# An antibody Fv against a DUF2634 domain-containing protein

The surface covered by this Fv, on a DUF2634 domain-containing protein from Eubacteriales, consisted mostly of strands and loops, with a small helical contribution. It mixed tyrosines and small hydrophobic side chains with acidic groups and accessible backbone, offering both packing and hydrogen bonds.

Target sequence: MIQHTYDVQTFDDGNKIIRPALSNEYEALLGCLIDFPDLMERSVDIVIDGEAEIYNTAGNVFSADIEKEITVITCYLVDDYEPLCVSTEDLKKLLYEWNNIRRFKKSHSKLYDILLAELEAGNTIRETYRGRFSDSDETTFIFLNKTLKTKVRTDIPGITYMEVNDPHYWNAEYDDKENRL

Starting Fv: VH: EVQLQESGPSLVKPSQTLSLTCSVTGDPLGQNFWSWIRKFPGNKLEYMGYINYNGDAYYHPSLKSRISITRDTSKNQHYLQLSSVTTEDTATYYCANWQLQYWGEGTLVTVSA VL: DIVLTQSPATLSVTPGDSVSLSCRASQSVKGYLHWYQQKSHESPRLLIKYVSLLHSGIPSRFSGSGSGTDFTLSINSVETEDFGMYFCQQGKGIPFTFGGGTKLEIK

In silico complex, binder last:
């Protein structure tokens, strides 16, 4: 499993985004997650789904050589990065989680704002994921300091169930317009 | 699987422009980087340059004044042009992906009067 | 440009022999060293990527080792289909460069 967290990046205009945080040894992977996360996920799927035995993809600075068991991430525009070998299965899990979270900014904006607030309060995000872009699948978020469960229909914008596993907090369902369901 | 195939004339006269096409099949995403490499008589391989999916190209410094790499994404093709050729440009020309893992079959281009 | 020097230029062996081919870089290429085989009238075929990673479909008798500037391709028990040219290639610096090759031929 690739060890990671999430934190908040604040821009000069006050805009905030969630971003992944990885240890320095994974700097090239972090570059891929920022530079071409959608393309990388689709490229991993080509190999995992058996459409090809190997597949190569690249963004502006980083590239990935993807095989079923192992992916090698390289930097081709900046000197001094060693090739980074990661498990392709572990990479798939990280990409699916990251791409779901970053897409919530548009598809589930109220949930995204809640996640931003939790991160700024010093909590963590951990997603249990069972599938990608399937109506039958369920995403559960578990915060280390405060258990928050949410069921997200990633194919239906604005539908979020939110459940707080603290008996002193609310247990409610919301749509993207903040209406209690 | 990704497959690459070079095409173009096998004979070019000195001072003319060498023009080659690389046709790509089996790339579902169409967002790869593509390279050109040539092999001279005597088994010397030279990396010529690449083009990314945005159409930005890198050229080997020794070729920069006479090389052009372009692409047509609607046709899944990319192109090599080498101007002002001499007999020293006689080589087998290959297209490949960025990491040089998929190679075309190669095409011999002879530059001769 | 990063210069790759391969030695020997020619290596004559009998099938069943084990051999090692050398590639030396003019400066560190870190882990960005790859090995190719090219037989007559064929395209280069990737054997070993990133120093020691066997490319998909390549027999396990091929292996790679080394670091920094000194690299070795090893073939354990050479088979008749292994004769041909072998090139190392560095992918650390642009432009990418190739070694001059080692010809593996039957004794």
């Amino acid at each position: 499993m690739i060890q990671h967290t999430y934190d908040v990046q604040t821009f000069d205009d006050g805009n905030k985004i969630i971003r992944p945080a990885l240890s320095n040894e994974y700097e090239a992977l972090l570059g891929c997650l920022i530079d071409f996360p959608d393309l990388m996920e689709r490229s991993v799927d080509i190999v995992i789904d058996g459409e090809a035995e190997i597949y190569n993809t690249a963004g502006n600075v980083f590239s990935a050589d993807i095989e079923k068991e192992i992916t090698v991430i390289t930097c081709y525009l900046v000197d001094d990065y060693e090739p980074l070998c990661v498990s392709t299965e572990d990479l798939k899990k990280l990409l699916y989680e990251w791409n779901n979270i970053r897409r919530f900014k548009k598809s589930h904006s109220k949930l995204y704002d809640i996640l931003l607030a939790e991160l700024e309060a010093g909590n963590t995000i951990r997603e249990t994921y069972r599938g990608r872009f399937s109506d039958s699948d369920e995403t559960t978020f578990i915060f280390l300091n405060k258990t928050l469960k949410t069921k997200v229909r990633t194919d239906i914008p604005g539908i979020t169930y939110m459940e707080v596993n603290d008996p002193h907090y609310w247990n409610a369902e919301y749509d993207d317009k903040e209406n209690r369901l | 699987e990704v497959q690459l195939q070079e095409s173009g004339p096998s004979l070019v006269k000195p001072s003319q422009t060498l023009s080659l096409t690389c046709s790509v099949t089996g790339d579902p995403l169409g967002q790869n980087f593509w390279s050109w490499i040539r092999k001279f008589p005597g088994n010397k391989l030279e990396y010529m340059g690449y083009i990314n999916y945005n159409g930005d190209a890198y050229y080997h410094p020794s070729l920069k004044s006479r090389i052009s790499i372009t692409r047509d994404t609607s046709k899944n093709q990319h192109y090599l042009q080498l101007s002002s050729v001499t007999t020293e440009d006689t080589a087998t020309y290959y297209c490949a992906n960025w990491q040089l893992q998929y190679w075309g079959e190669g095409t011999l281009v002879t530059v001769s009067a | 440009d990063i210069v790759l020097t391969q030695s020997p230029a020619t290596l004559s062996v009998t099938p069943g022999d084990s051999v090692s081919l050398s590639c030396r870089a003019s400066q560190s290429v870190k882990g960005y060293l790859h090995w190719y085989q090219q037989k007559s009238h064929e395209s280069p075929r990737l054997l070993i990527k990133y120093v020691s990673l066997l490319h998909s479909g390549i027999p396990s008798r091929f292996s790679g080792s080394g670091s920094g500037t000194d690299f070795t391709l090893s073939i354990n028990s050479v088979e008749t289909e292994d004769f041909g040219m072998y090139f190392c290639q560095q992918g650390k610096g642009i432009p990418f460069t190739f070694g001059g090759g080692t010809k593996l031929e039957i004794k």

All structures and binding effects here were computed rather than measured, and they may be mistaken. Binder residues carry H: or L: for the heavy or light chain, and target residues have no prefix. Numbering is sequential along each chain and follows no antibody scheme. Each design was made from the parent, meaning the best design up to that point, and compared with it.

## The aromatic contacts and the loops beside them

In the L:Y50F design, predicted recognition of the target was far poorer. The CDR-L2 tyrosine had rested against D65, V72, T74 and P83 while hydrogen bonding to D65. With phenylalanine, the Fv could not be placed reliably on the target. Since the swap removed only the hydroxyl, a good donor for a carboxylate, the bond to D65 probably mattered a great deal.

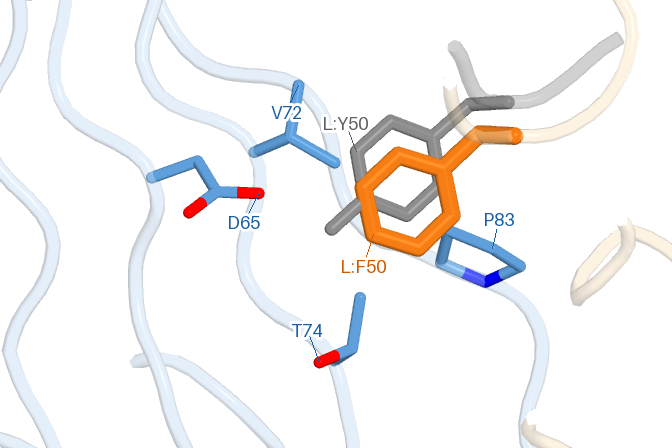
The L:Y50F swap, with the old side chain in gray, the new one in orange, and target residues D65, V72, T74 and P83 in blue. Each close-up shows one of several predicted models, with close polar atoms joined by dashes; some don't hold up in repeat predictions, and the text doesn't count them.

Applied to the parent, H:W98F in CDR-H3 was predicted to favor binding. Phenylalanine lay against Y76 as tryptophan had, so the smaller ring seemed sufficient. Elsewhere, H:N32 traded its hydrogen bond to the N56 backbone for one to Y55, L:K92 reached D79, and H:L29 left L39. The benefit may have come from this resettling of the interface. This design became the parent.

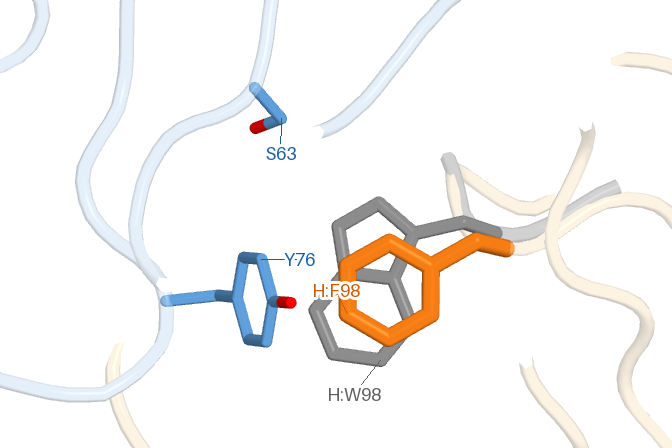
The H:W98F swap beside target residues S63 and Y76.

One would have expected the design combining H:P28L and L:K30I to bind far more weakly than the parent. In CDR-H1, the proline had sat against I46 and Y55. In CDR-L1, the lysine had hydrogen bonded to the backbone of D79 and D80 and leaned on E82. No dependable complex emerged after the swaps. Leucine lacks proline's backbone restraint, and an isoleucine side chain cannot donate hydrogen bonds, so either change could have been responsible.

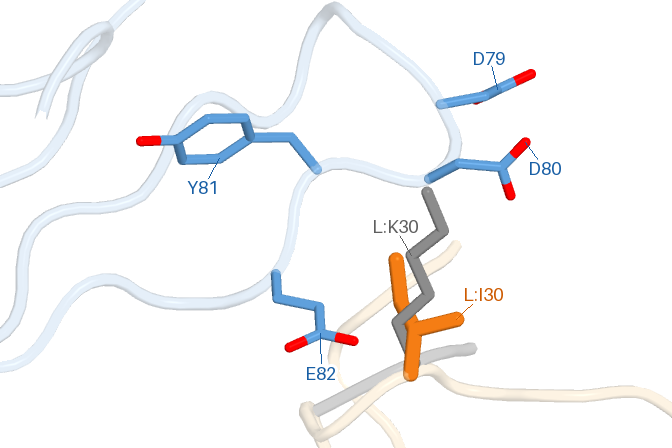
The L:K30I swap next to target residues D79, D80, Y81 and E82.

With H:F98Y and L:Y32P together, modelled recognition was much poorer. H:F98 had touched Y76, while L:Y32 in CDR-L1 had covered T74, Y81, E82 and P83 and hydrogen bonded to the backbone of C75 and Y81. The new design had no convincing bound arrangement. Proline seemed the likelier cause, since it removed a broadly engaged ring and constrained the loop, but the added hydroxyl at H:98 was not tested alone.

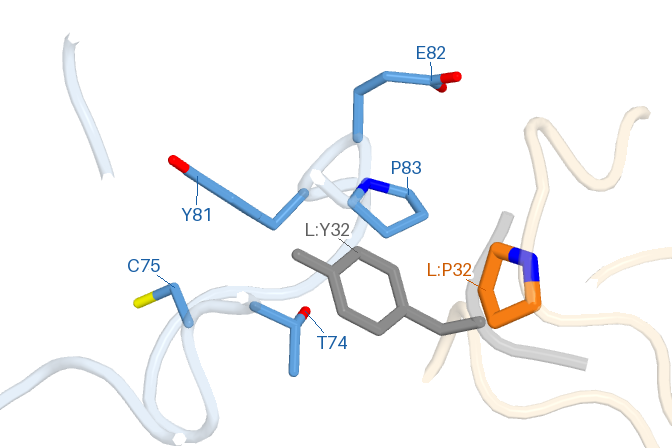
The L:Y32P swap among target residues T74, C75, Y81, E82 and P83.

## Around N56 and D65

Introduced into CDR-H3, H:Q101N was predicted to be roughly binding-neutral. Glutamine had hydrogen bonded to N56 and D65. Asparagine, a methylene shorter, kept only the bond to N56, and nearby H:Q99 also lost its bond to D65. The heavy chain's links to that aspartate apparently contributed little. The parent was kept.

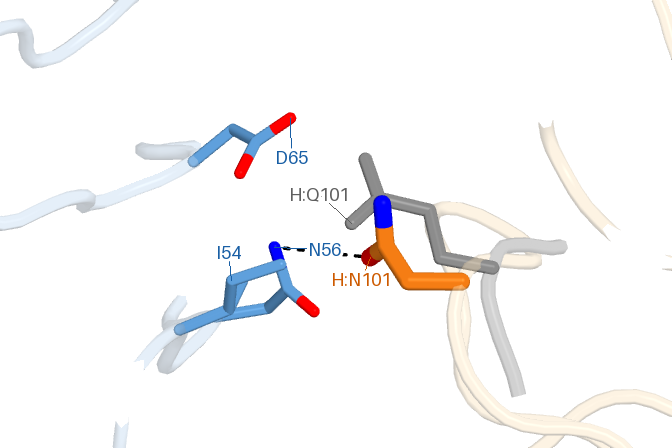
The H:Q101N swap with target residues I54, N56 and D65.

The H:Q101S design was expected to bind about as tightly as the parent. The serine still hydrogen bonded to N56 but no longer to D65, and L:K92 slipped away from D79. A small polar group thus seemed enough here, although it offered no advantage, and glutamine stayed.

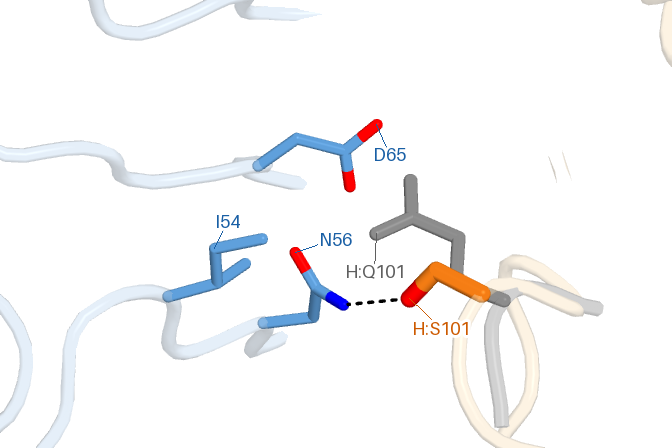
The H:Q101S swap with target residues I54, N56 and D65.

In the L:Y50H design, computed recognition was poorer. Histidine stayed against V72 and P83 but gave up T74 and all contact with D65, and the L:K92 contact with D79 also went. The shorter side chain probably could not put a donor where the tyrosine hydroxyl had been. Its polarity may have suited these acidic surroundings better than phenylalanine did, which would fit the milder penalty.

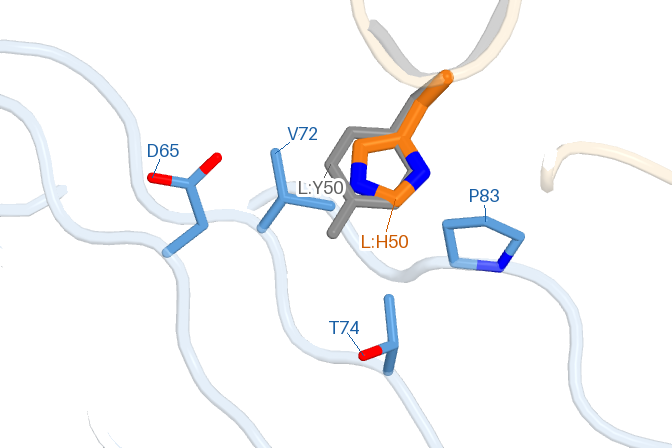
The L:Y50H swap facing target residues D65, V72, T74 and P83.

## Around I54, Y55 and the Y81 loop

On its own, H:P28V strongly disfavored binding in the prediction. The proline's contacts with I46 and Y55 gave way to a model with no trustworthy placement of the Fv. Valine is hydrophobic and close to proline in size, so those properties were evidently insufficient. The ring's restraint on the CDR-H1 backbone may have been what counted.

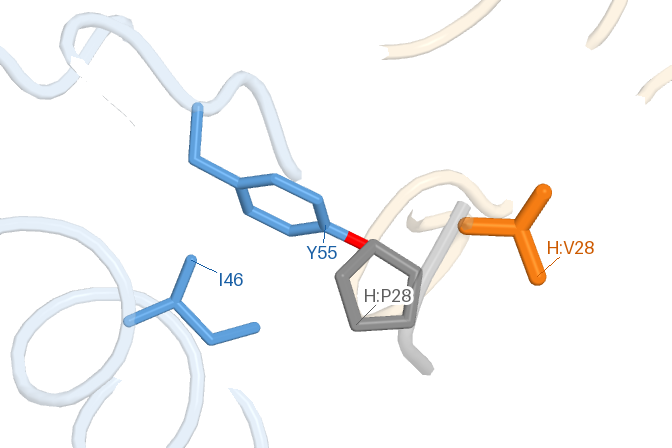
The H:P28V design laid onto the parent's pose, near target residues I46 and Y55.

One would have expected the design pairing L:Y32H with L:H55V to bind more tightly than the parent. Histidine at L:32 kept T74, P83 and the hydrogen bond to the Y81 backbone, but shed the bond to C75 and the packing against Y81 and E82. Valine at L:55, in CDR-L2, only grazed I54 and E67, like the histidine before it.

Farther off, L:K30 formed a salt bridge with D80, H:L29 regained L39, and H:Q101 settled against I54. H:Q101 lost its hydrogen bonds to N56 and D65, and H:Q99 lost its bond to D65, again suggesting that these were dispensable. Neither swap could be credited separately, and both passed into the new parent.

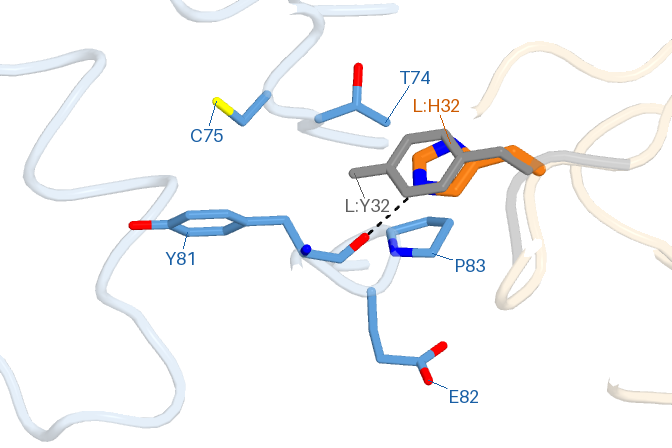
The L:Y32H swap among target residues T74, C75, Y81, E82 and P83.

In the H:D27G design, predicted recognition fell sharply. The CDR-H1 aspartate had hydrogen bonded to Y55, and with glycine the complex was too uncertain to interpret. Glycine removed a hydrogen bond acceptor and added backbone freedom, and either could have unsettled the loop.

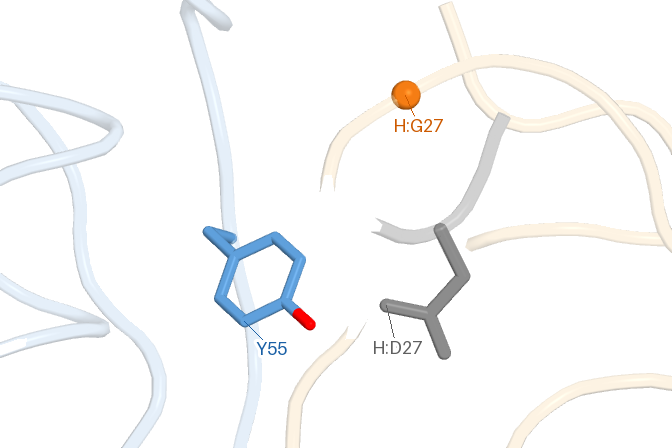
The H:D27G design laid onto the parent's pose, beside target residue Y55.

Applied together, H:D27L and L:K49D were predicted to disfavor binding heavily. The parent had the H:D27 hydrogen bond to Y55 and a salt bridge from the framework residue L:K49 to E67, whereas this design found no credible position on the target. Leucine had no polar group for Y55, and aspartate would have faced E67 with a like charge. Both were plausible liabilities, but their shares could not be separated.

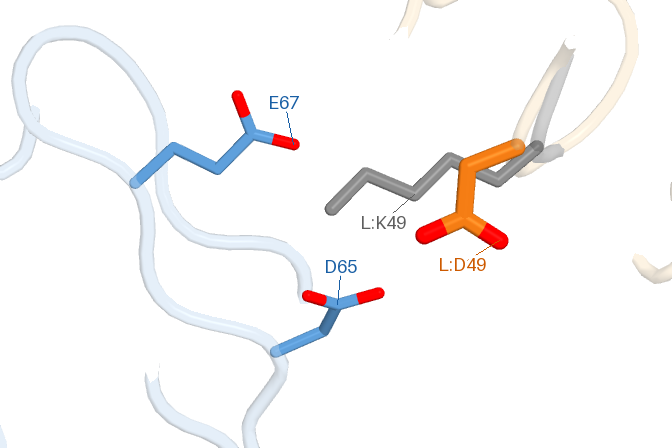
The L:K49D swap laid onto the parent's pose, with target residues D65 and E67.

The H:P28N design was expected to bind much more weakly than the parent. Where proline had met I46 and Y55, asparagine made no consistent contact, and neighboring H:L29 came away from L39, R42 and S43. That spread to the next residue supported the idea that proline helped shape the loop.

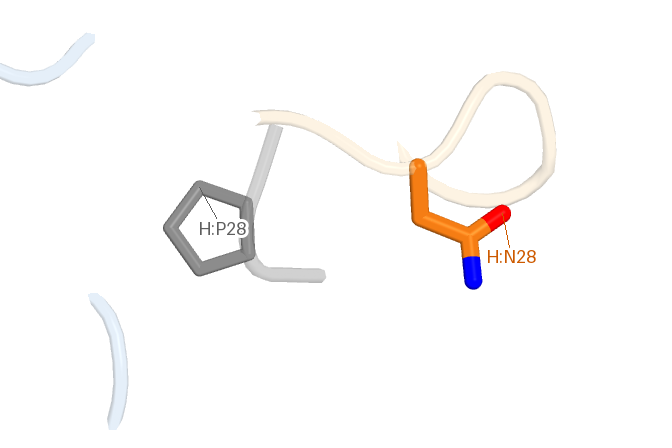
The H:P28N swap, with the parent laid onto the new pose and no target residue near enough to draw.

In the H:Q31N design, modelled recognition was better. This CDR-H1 glutamine had touched L39 and hydrogen bonded to R42. Asparagine kept L39 and bonded to Y55 instead, while its own backbone hydrogen bonded to T57 and to the backbone of A58. H:N32 followed, meeting T57 and bonding to the backbone of N56 and A58.

In exchange, H:P28 left I46 and Y55, and H:L29 left L39. The shorter amide seemed to let the loop lie closely along the target strand, outweighing the lost packing. This design became the parent.

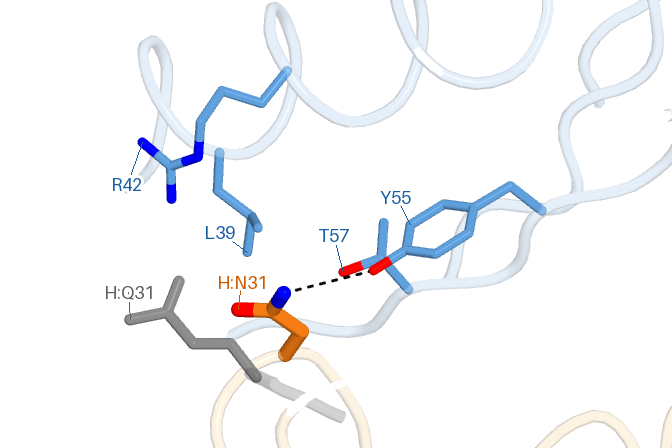
The H:Q31N swap with target residues L39, R42, Y55 and T57.

## The CDR-L2 face

Applied to this parent, L:Y50G was computed to disfavor binding severely. The tyrosine had still hydrogen bonded to D65 and rested against D65, V72 and P83. Glycine offered neither ring nor donor, and no reliable binding mode remained, consistent with a need for both.

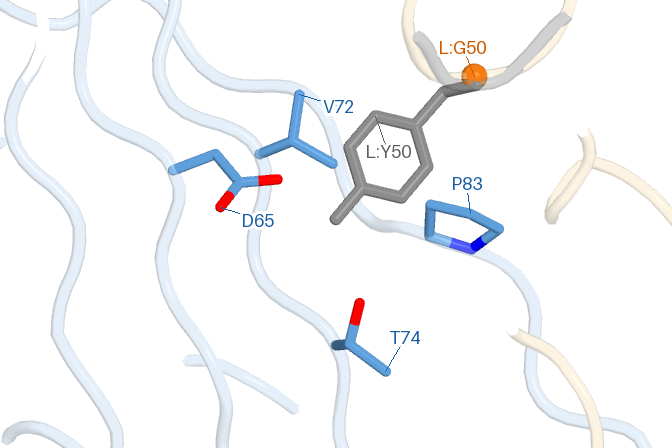
The L:Y50G design laid onto the parent's pose, with target residues D65, V72, T74 and P83.

One would have expected the L:V55L design to bind far more weakly than the parent. Valine had only brushed I54 and E67. Leucine made fuller contact with I54, while L:S56 lost its own contact with that residue. This small exchange did not explain so large a penalty, nor did bulk alone, since earlier parents had accommodated histidine here. Valine was retained.

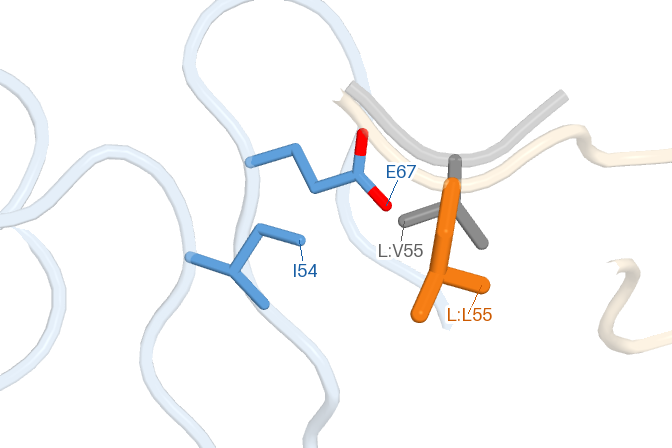
The L:V55L swap near target residues I54 and E67.

## The interface as a whole

The best design carried H:Q31N, H:W98F, L:Y32H and L:H55V. Its predicted binding was far better than that of the starting Fv, although confidence in the modelled interface was only moderate.

Final Fv: VH: EVQLQESGPSLVKPSQTLSLTCSVTGDPLGNNFWSWIRKFPGNKLEYMGYINYNGDAYYHPSLKSRISITRDTSKNQHYLQLSSVTTEDTATYYCANFQLQYWGEGTLVTVSA VL: DIVLTQSPATLSVTPGDSVSLSCRASQSVKGHLHWYQQKSHESPRLLIKYVSLLVSGIPSRFSGSGSGTDFTLSINSVETEDFGMYFCQQGKGIPFTFGGGTKLEIK

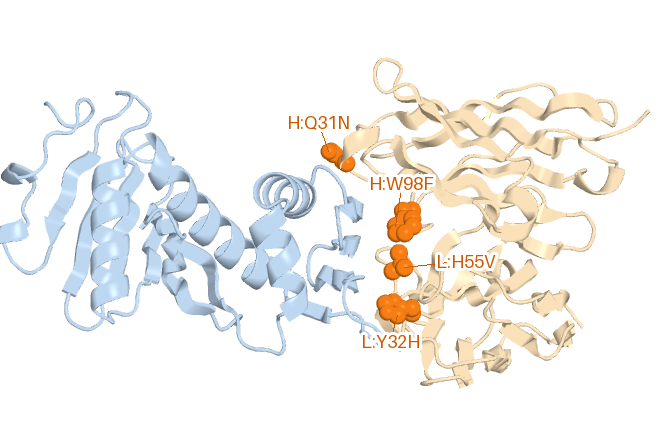
The final complex, with the target in pale blue, the binder in pale orange, and side chains that differ from the start as orange spheres.

On the light chain, the predictions most clearly favored tyrosine at L:50, with a ring for V72 and P83 and a hydroxyl for D65. Phenylalanine, histidine and glycine all fell short. They also favored histidine at L:32, against T74 and P83, together with valine at L:55, where leucine was costly. Lysines at L:30 and L:49 suited the acidic D80, E82 and E67. Replacing them, or putting proline at L:32, looked best avoided, though that evidence came only from paired swaps.

On the heavy chain, the predictions favored a short amide at H:31, which joined H:N32 in hydrogen bonding along the strand from Y55 to A58, and phenylalanine over tryptophan at H:98, against Y76. H:101 was more forgiving and accepted smaller polar residues. H:F33, H:Y53, H:N97, H:Q99 and H:Y102 also lined the final interface but were never varied. At the start of CDR-H1, the predictions favored keeping aspartate at H:27 as a partner for Y55 and proline at H:28, probably for the shape of the loop, and avoiding more flexible or merely hydrophobic replacements.